The type II toxin-antitoxin system RelE/ParE family toxin from Alphaproteobacteria posed a mixed chemical problem. At the site considered here, a β-strand and several hydrophobic side chains lay beside helices bearing both acidic and basic residues, so a binder had to cover nonpolar surface while accommodating closely spaced charges of either sign.

Target sequence: MWTVLYYNDRVRREIEEWPVGIYADFLRLVEWLEAEGLDLRMPHSRAMSGGLFELRCKGPEGIGRAFYCTQVGRELVILHSIVKKSQATPDRDLKLARRRLKEVQS

Starting nanobody (VHH) sequence: EVQLVESGGGLVQPGGSLRLSCAASGFTFSGAFLSWVRQAPGKGLEWVAVISLSGDYIDYVDSVKGRFTISRDNAKKSLYLQMNSLRAEDTAVYYCARAFFSVSPRNKPNPGVRGQGTLVTVSS

All structures were predicted, and all changes in binding were computed from those models rather than measured. Residues are numbered sequentially along each chain, without an antibody numbering scheme. Each round mutated the parent, meaning the best design up to that point.

## Round 1: G31D+S102R

In the starting binder, G31 of CDR1 hydrogen-bonded through its backbone to target N8, while S102 of CDR3 only grazed target V4, L5 and Y6. G31D+S102R was predicted to be beneficial and became the parent. D31 hydrogen-bonded to target Y7 and N8 and formed a salt bridge with R10, and R102 lay against target T3 and L5. These gains apparently outweighed losses elsewhere, including the salt bridge from binder D56 to target R13, but neither mutation could be credited separately.

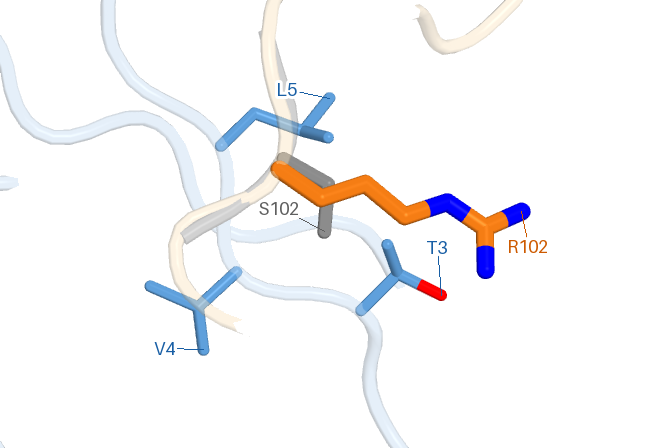
S102R beside target T3, V4 and L5, with the old side chain gray, the new one orange and target residues blue. Each close-up shows one of several predicted models, with close polar atoms joined by dashes; only those that persist from model to model count as bonds in the text.

## Round 2: V103N

V103 in CDR3 paired its backbone with that of target V4 and nestled among target V4, Y6, F26 and V30. V103N was predicted to be strongly deleterious, and no reliable complex emerged. A polar amide was probably costly to bury in this hydrophobic patch.

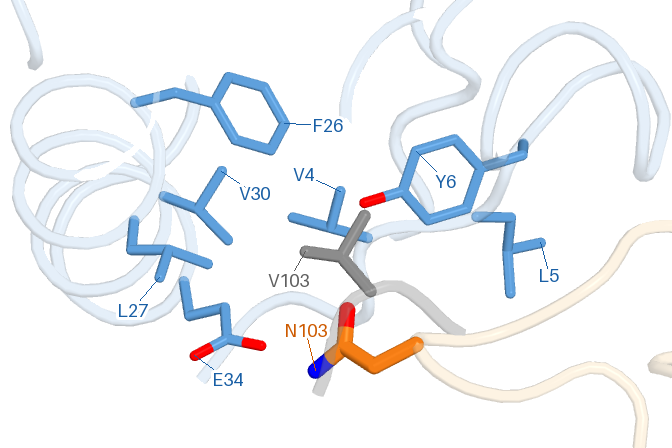
V103N with target residues including V4, Y6, F26 and V30.

## Round 3: R98M

R98M replaced a CDR3 arginine that formed a salt bridge with target E103. The variant came out behind in the prediction. Its placement was too uncertain to assign contacts, although loss of the charge pair was a plausible cause.

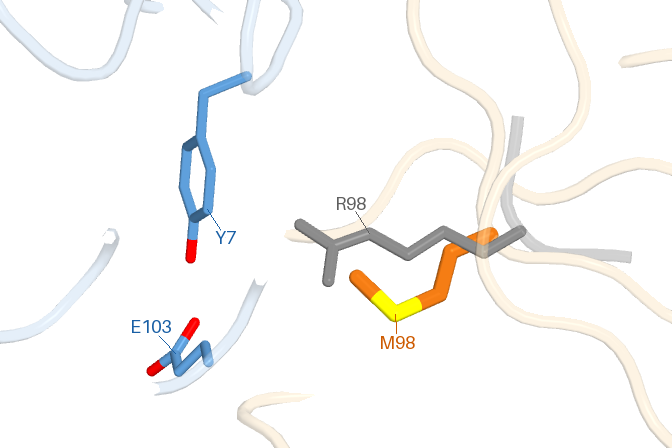
R98M near target Y7 and E103.

## Round 4: F100Y+F101P

In CDR3, F100 rested on target L5, Y7 and V77, and F101 shared a main-chain hydrogen bond with target Y6. F100Y+F101P was predicted to be highly damaging and yielded no trustworthy binding geometry. Proline lacks an amide hydrogen and may have disrupted strand pairing, but the added tyrosine hydroxyl could also have contributed.

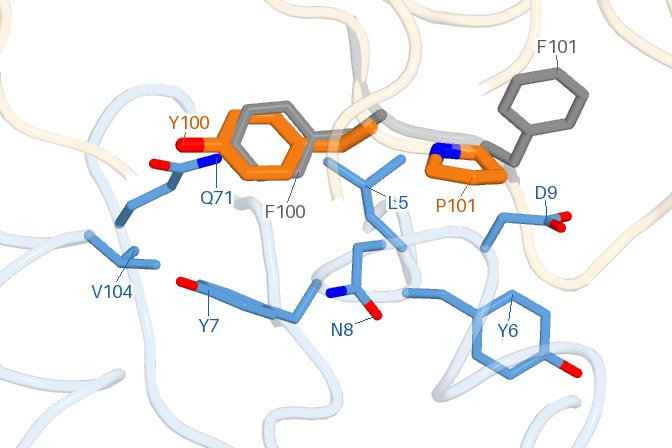
F100Y+F101P with target residues including L5, Y6 and Y7.

## Round 5: L53D

L53 in CDR2 had no persistent contact with the target. L53D came out far ahead in the prediction and was carried forward. D53 packed against target N8 and D9 and hydrogen-bonded to the D9 backbone, while binder T28, D31 and F33 gained contacts. This anchoring, perhaps helped by the positive charge of target R10, seemed to outweigh the proximity of the like-charged D9.

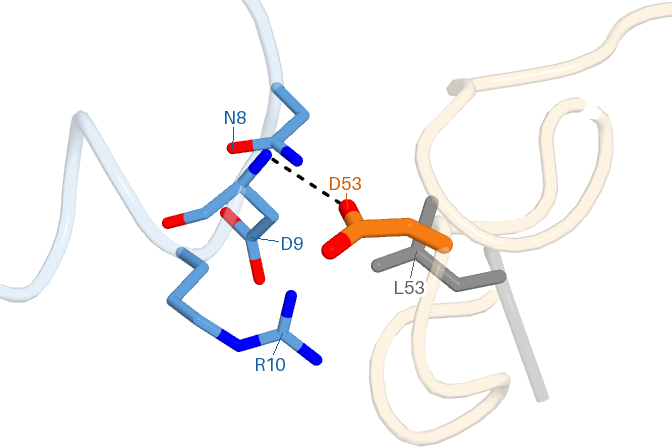
L53D beside target N8, D9 and R10.

## Round 6: R98F

R98F put an aromatic ring in place of the arginine paired with target E103. It was inferior by the score and was dropped. F98 found no lasting partner, and binder N107 lost its hydrogen bond to target R12. Together with R98M, this suggested that hydrophobic bulk could not replace the positive charge.

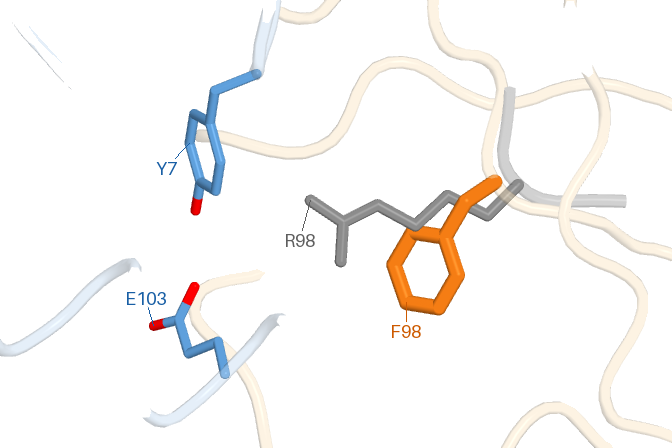
R98F near target Y7 and E103.

## Round 7: D53N

D53N neutralized the aspartate that touched target N8 and D9 and bonded to the D9 backbone. The mutation was expected to hurt substantially. N53 only brushed D9, and the salt bridge from binder D31 to target R100 was among the contacts lost. Because asparagine is similar in shape, the carboxylate itself appeared important, despite its acidic neighbor.

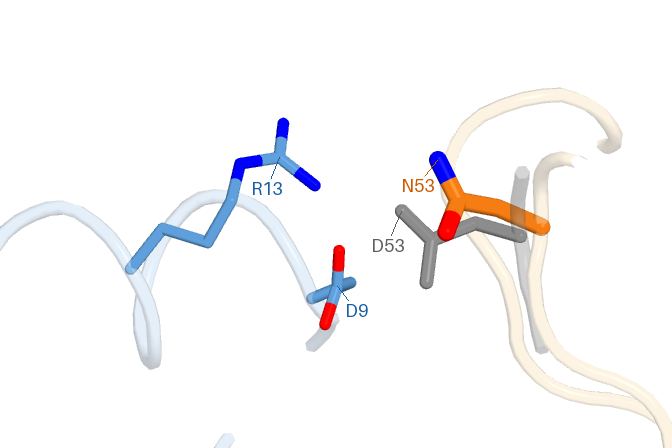
D53N near target D9 and R13, with the old binder laid onto the new pose.

## Round 8: D53Y

D53Y exchanged the same aspartate, seated against target N8 and D9, for a large aromatic residue. The variant fell far behind the parent in the prediction. Y53 did not engage the target consistently, and binder D31 lost its backbone hydrogen bond to target N8, packing against it instead. The ring probably could not reproduce the compact polar contact of aspartate.

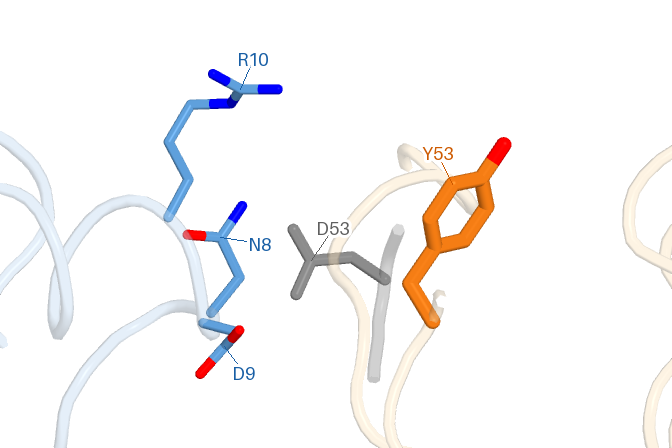
D53Y beside target N8, D9 and R10.

## Round 9: V103E

V103E introduced a charge where valine contacted target V4, Y6, F26 and V30. It was predicted to be severely damaging, and the binder could not be placed with confidence. As with asparagine, the likely difficulty was stripping water from a polar group in nonpolar surroundings.

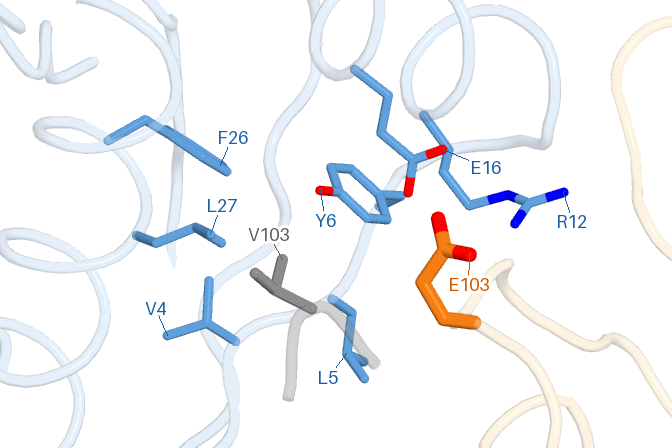
V103E laid onto the earlier design's pose, with target residues including V4, Y6 and F26.

## Round 10: F33A

F33A removed a CDR1 ring that leaned on target N8 and D9. It was predicted to be advantageous and joined the parent. A33 made no sustained contact, and binder F101 lost its packing on target R12, but D31 gained hydrogen bonds to target Y7 and N8, and D53 to N8. Removing bulk may have let the binder's aspartates settle against this loop.

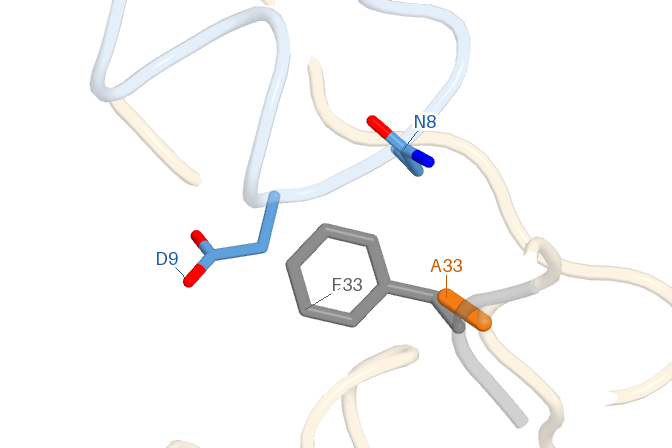
F33A beside target N8 and D9.

## Round 11: A32Y+S54N

Neither A32 in CDR1 nor S54 in CDR2 regularly touched the target. A32Y+S54N was predicted to be neutral, so the parent was retained. Y32 packed against target N8, and N54 skimmed target R13. Binder D31 gained main-chain hydrogen bonds with target D9 and R10 but lost its hold on Y7, suggesting an even exchange of contacts.

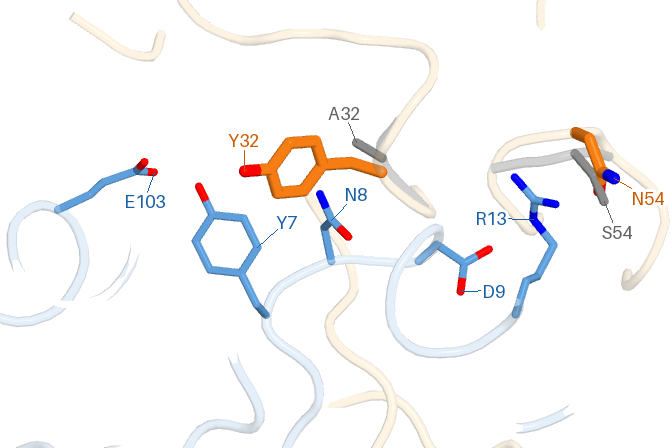
A32Y+S54N with target residues including Y7, N8 and R13, the old binder laid onto the new pose.

## Round 12: S54N

S54N alone altered the CDR2 serine, which had no stable target partner. It was predicted to be deleterious. N54 again scarcely reached target R13, while binder T28 and D31 again lost contacts with target R99 and Y7, respectively. New D31 and D53 contacts evidently did not compensate, and A32Y may have offset this cost in the preceding round.

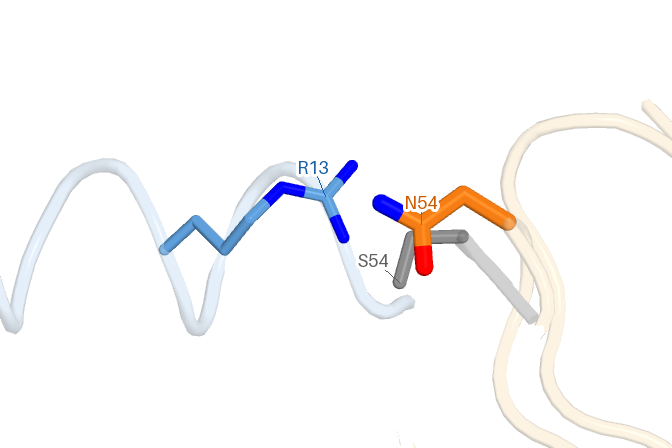
S54N near target R13, with the old binder laid onto the new pose.

## Round 13: R106Y

R106 in CDR3 formed a salt bridge with target E16 while lying near the like-charged target R12. R106Y was inferior by the score. Y106 held no steady contact, and binder N107 lost its interactions with R12, although binder D56 paired with target R13. The E16 bridge was probably worth more than any relief from repulsion.

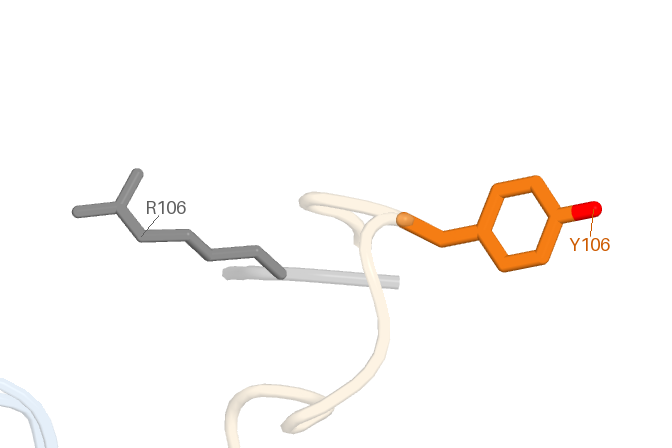
R106Y with the old binder laid onto the new pose and no target residue close enough to draw.

## Round 14: F100L

F100 now covered target L5, Y7, V77 and V104. F100L was expected to hurt and was not kept. Leucine retained L5 and Y7 but no longer reached V77 or V104, suggesting that this patch rewarded size as well as hydrophobicity.

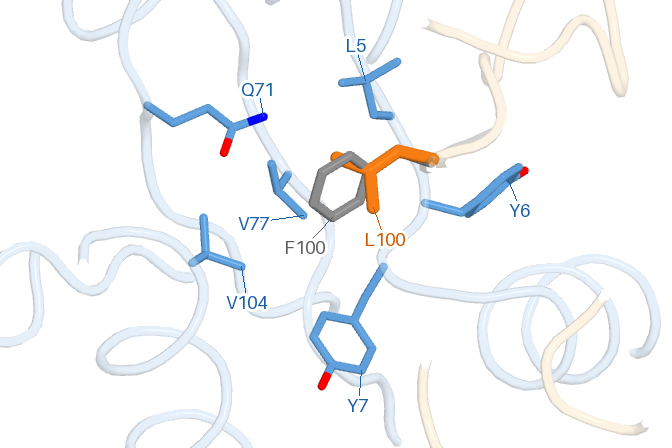
F100L with target residues including L5, Y7, V77 and V104.

## Round 15: A32Y+G112D

A32Y+G112D changed positions in CDR1 and CDR3 that both lacked persistent target contacts. The pair was predicted to be tolerated, without advantage, and the parent stood. Y32 packed against and hydrogen-bonded to target Y7 and E103, whereas D112 remained unengaged. Losses elsewhere, including the bonds from binder D31 to target N8 and R100, may have canceled the gains.

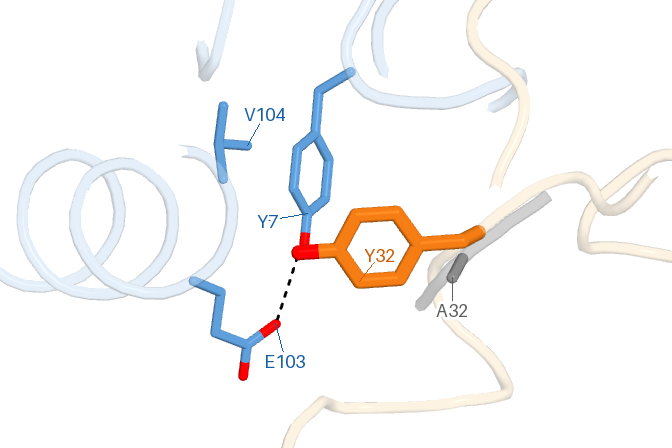
A32Y near target Y7, E103 and V104.

## Round 16: D31N

Binder D31 hydrogen-bonded to target Y7 and N8 and formed salt bridges with target R10 and R100. D31N came out behind in the prediction. N31 kept the packing on Y7 and the backbone bond to N8, but lost the salt bridges and side-chain hydrogen bonds. The negative charge therefore seemed to matter here.

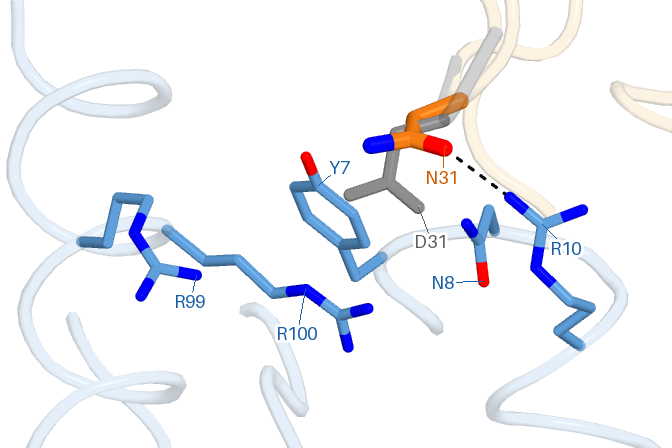
D31N with target residues including Y7, N8, R10 and R100.

## Round 17: D53S+G55S

In this parent, D53 bonded to target N8 and the D9 backbone and also formed a salt bridge with R10, while its CDR2 neighbor G55 had no regular partner. D53S+G55S was predicted to be strongly deleterious. S53 hydrogen-bonded to target D9 but lacked the salt bridge, S55 stayed unengaged, and binder D31 lost hydrogen bonds to target Y7 and N8. Loss of the carboxylate would fit the other results at position 53, although a cost from G55S could not be excluded.

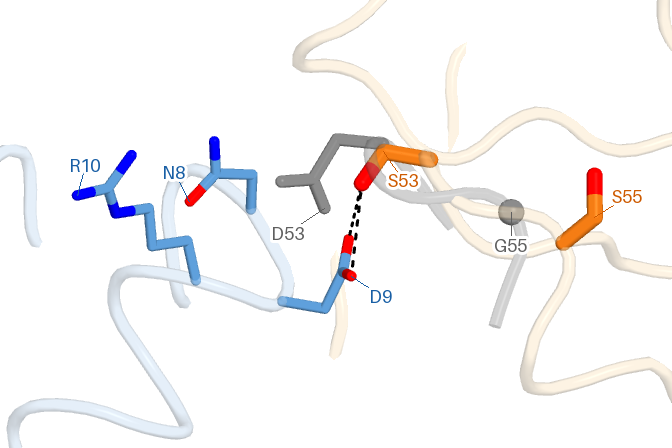
D53S+G55S beside target N8, D9 and R10.

## Resulting design and site preferences

The best design carried G31D+F33A+L53D+S102R. It was far superior to the starting nanobody by the score, and its interface was predicted with confidence.

Final sequence: EVQLVESGGGLVQPGGSLRLSCAASGFTFSDAALSWVRQAPGKGLEWVAVISDSGDYIDYVDSVKGRFTISRDNAKKSLYLQMNSLRAEDTAVYYCARAFFRVSPRNKPNPGVRGQGTLVTVSS

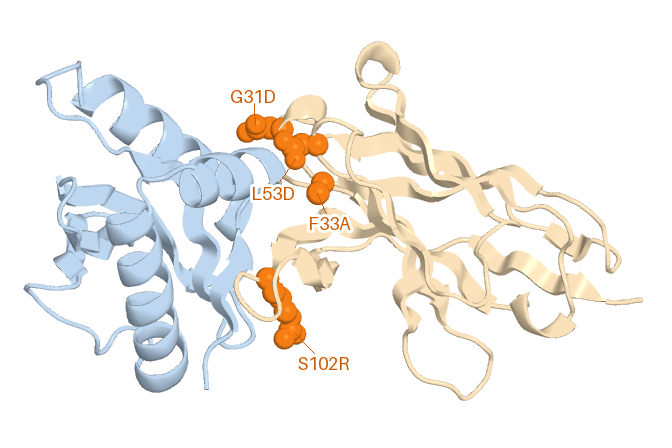
The whole final complex, with the target pale blue, the binder pale orange and side chains that differ from the start as orange spheres.

The predictions favored a CDR3 that paired with the target strand through the backbones of binder positions 101 and 103 and covered the adjoining nonpolar surface. Valine at 103 suited the patch formed by target V4, Y6, F26 and V30, and phenylalanine at 100 spanned target L5, Y7, V77 and V104. Binder arginines at 98 and 106 complemented target E103 and E16. Arginine at 102 added packing, although its contribution was never isolated.

Around target Y7 to R10, the predictions favored short acidic side chains at binder positions 31 and 53, which combined hydrogen bonds with salt bridges to target arginines, together with a small residue at 33. They disfavored polar or charged residues at binder position 103, a smaller side chain at 100, asparagine alone at 54, and removal of the charge at 31, 53, 98 or 106. Proline within the paired strand also appeared best avoided, though it was tested only alongside another mutation.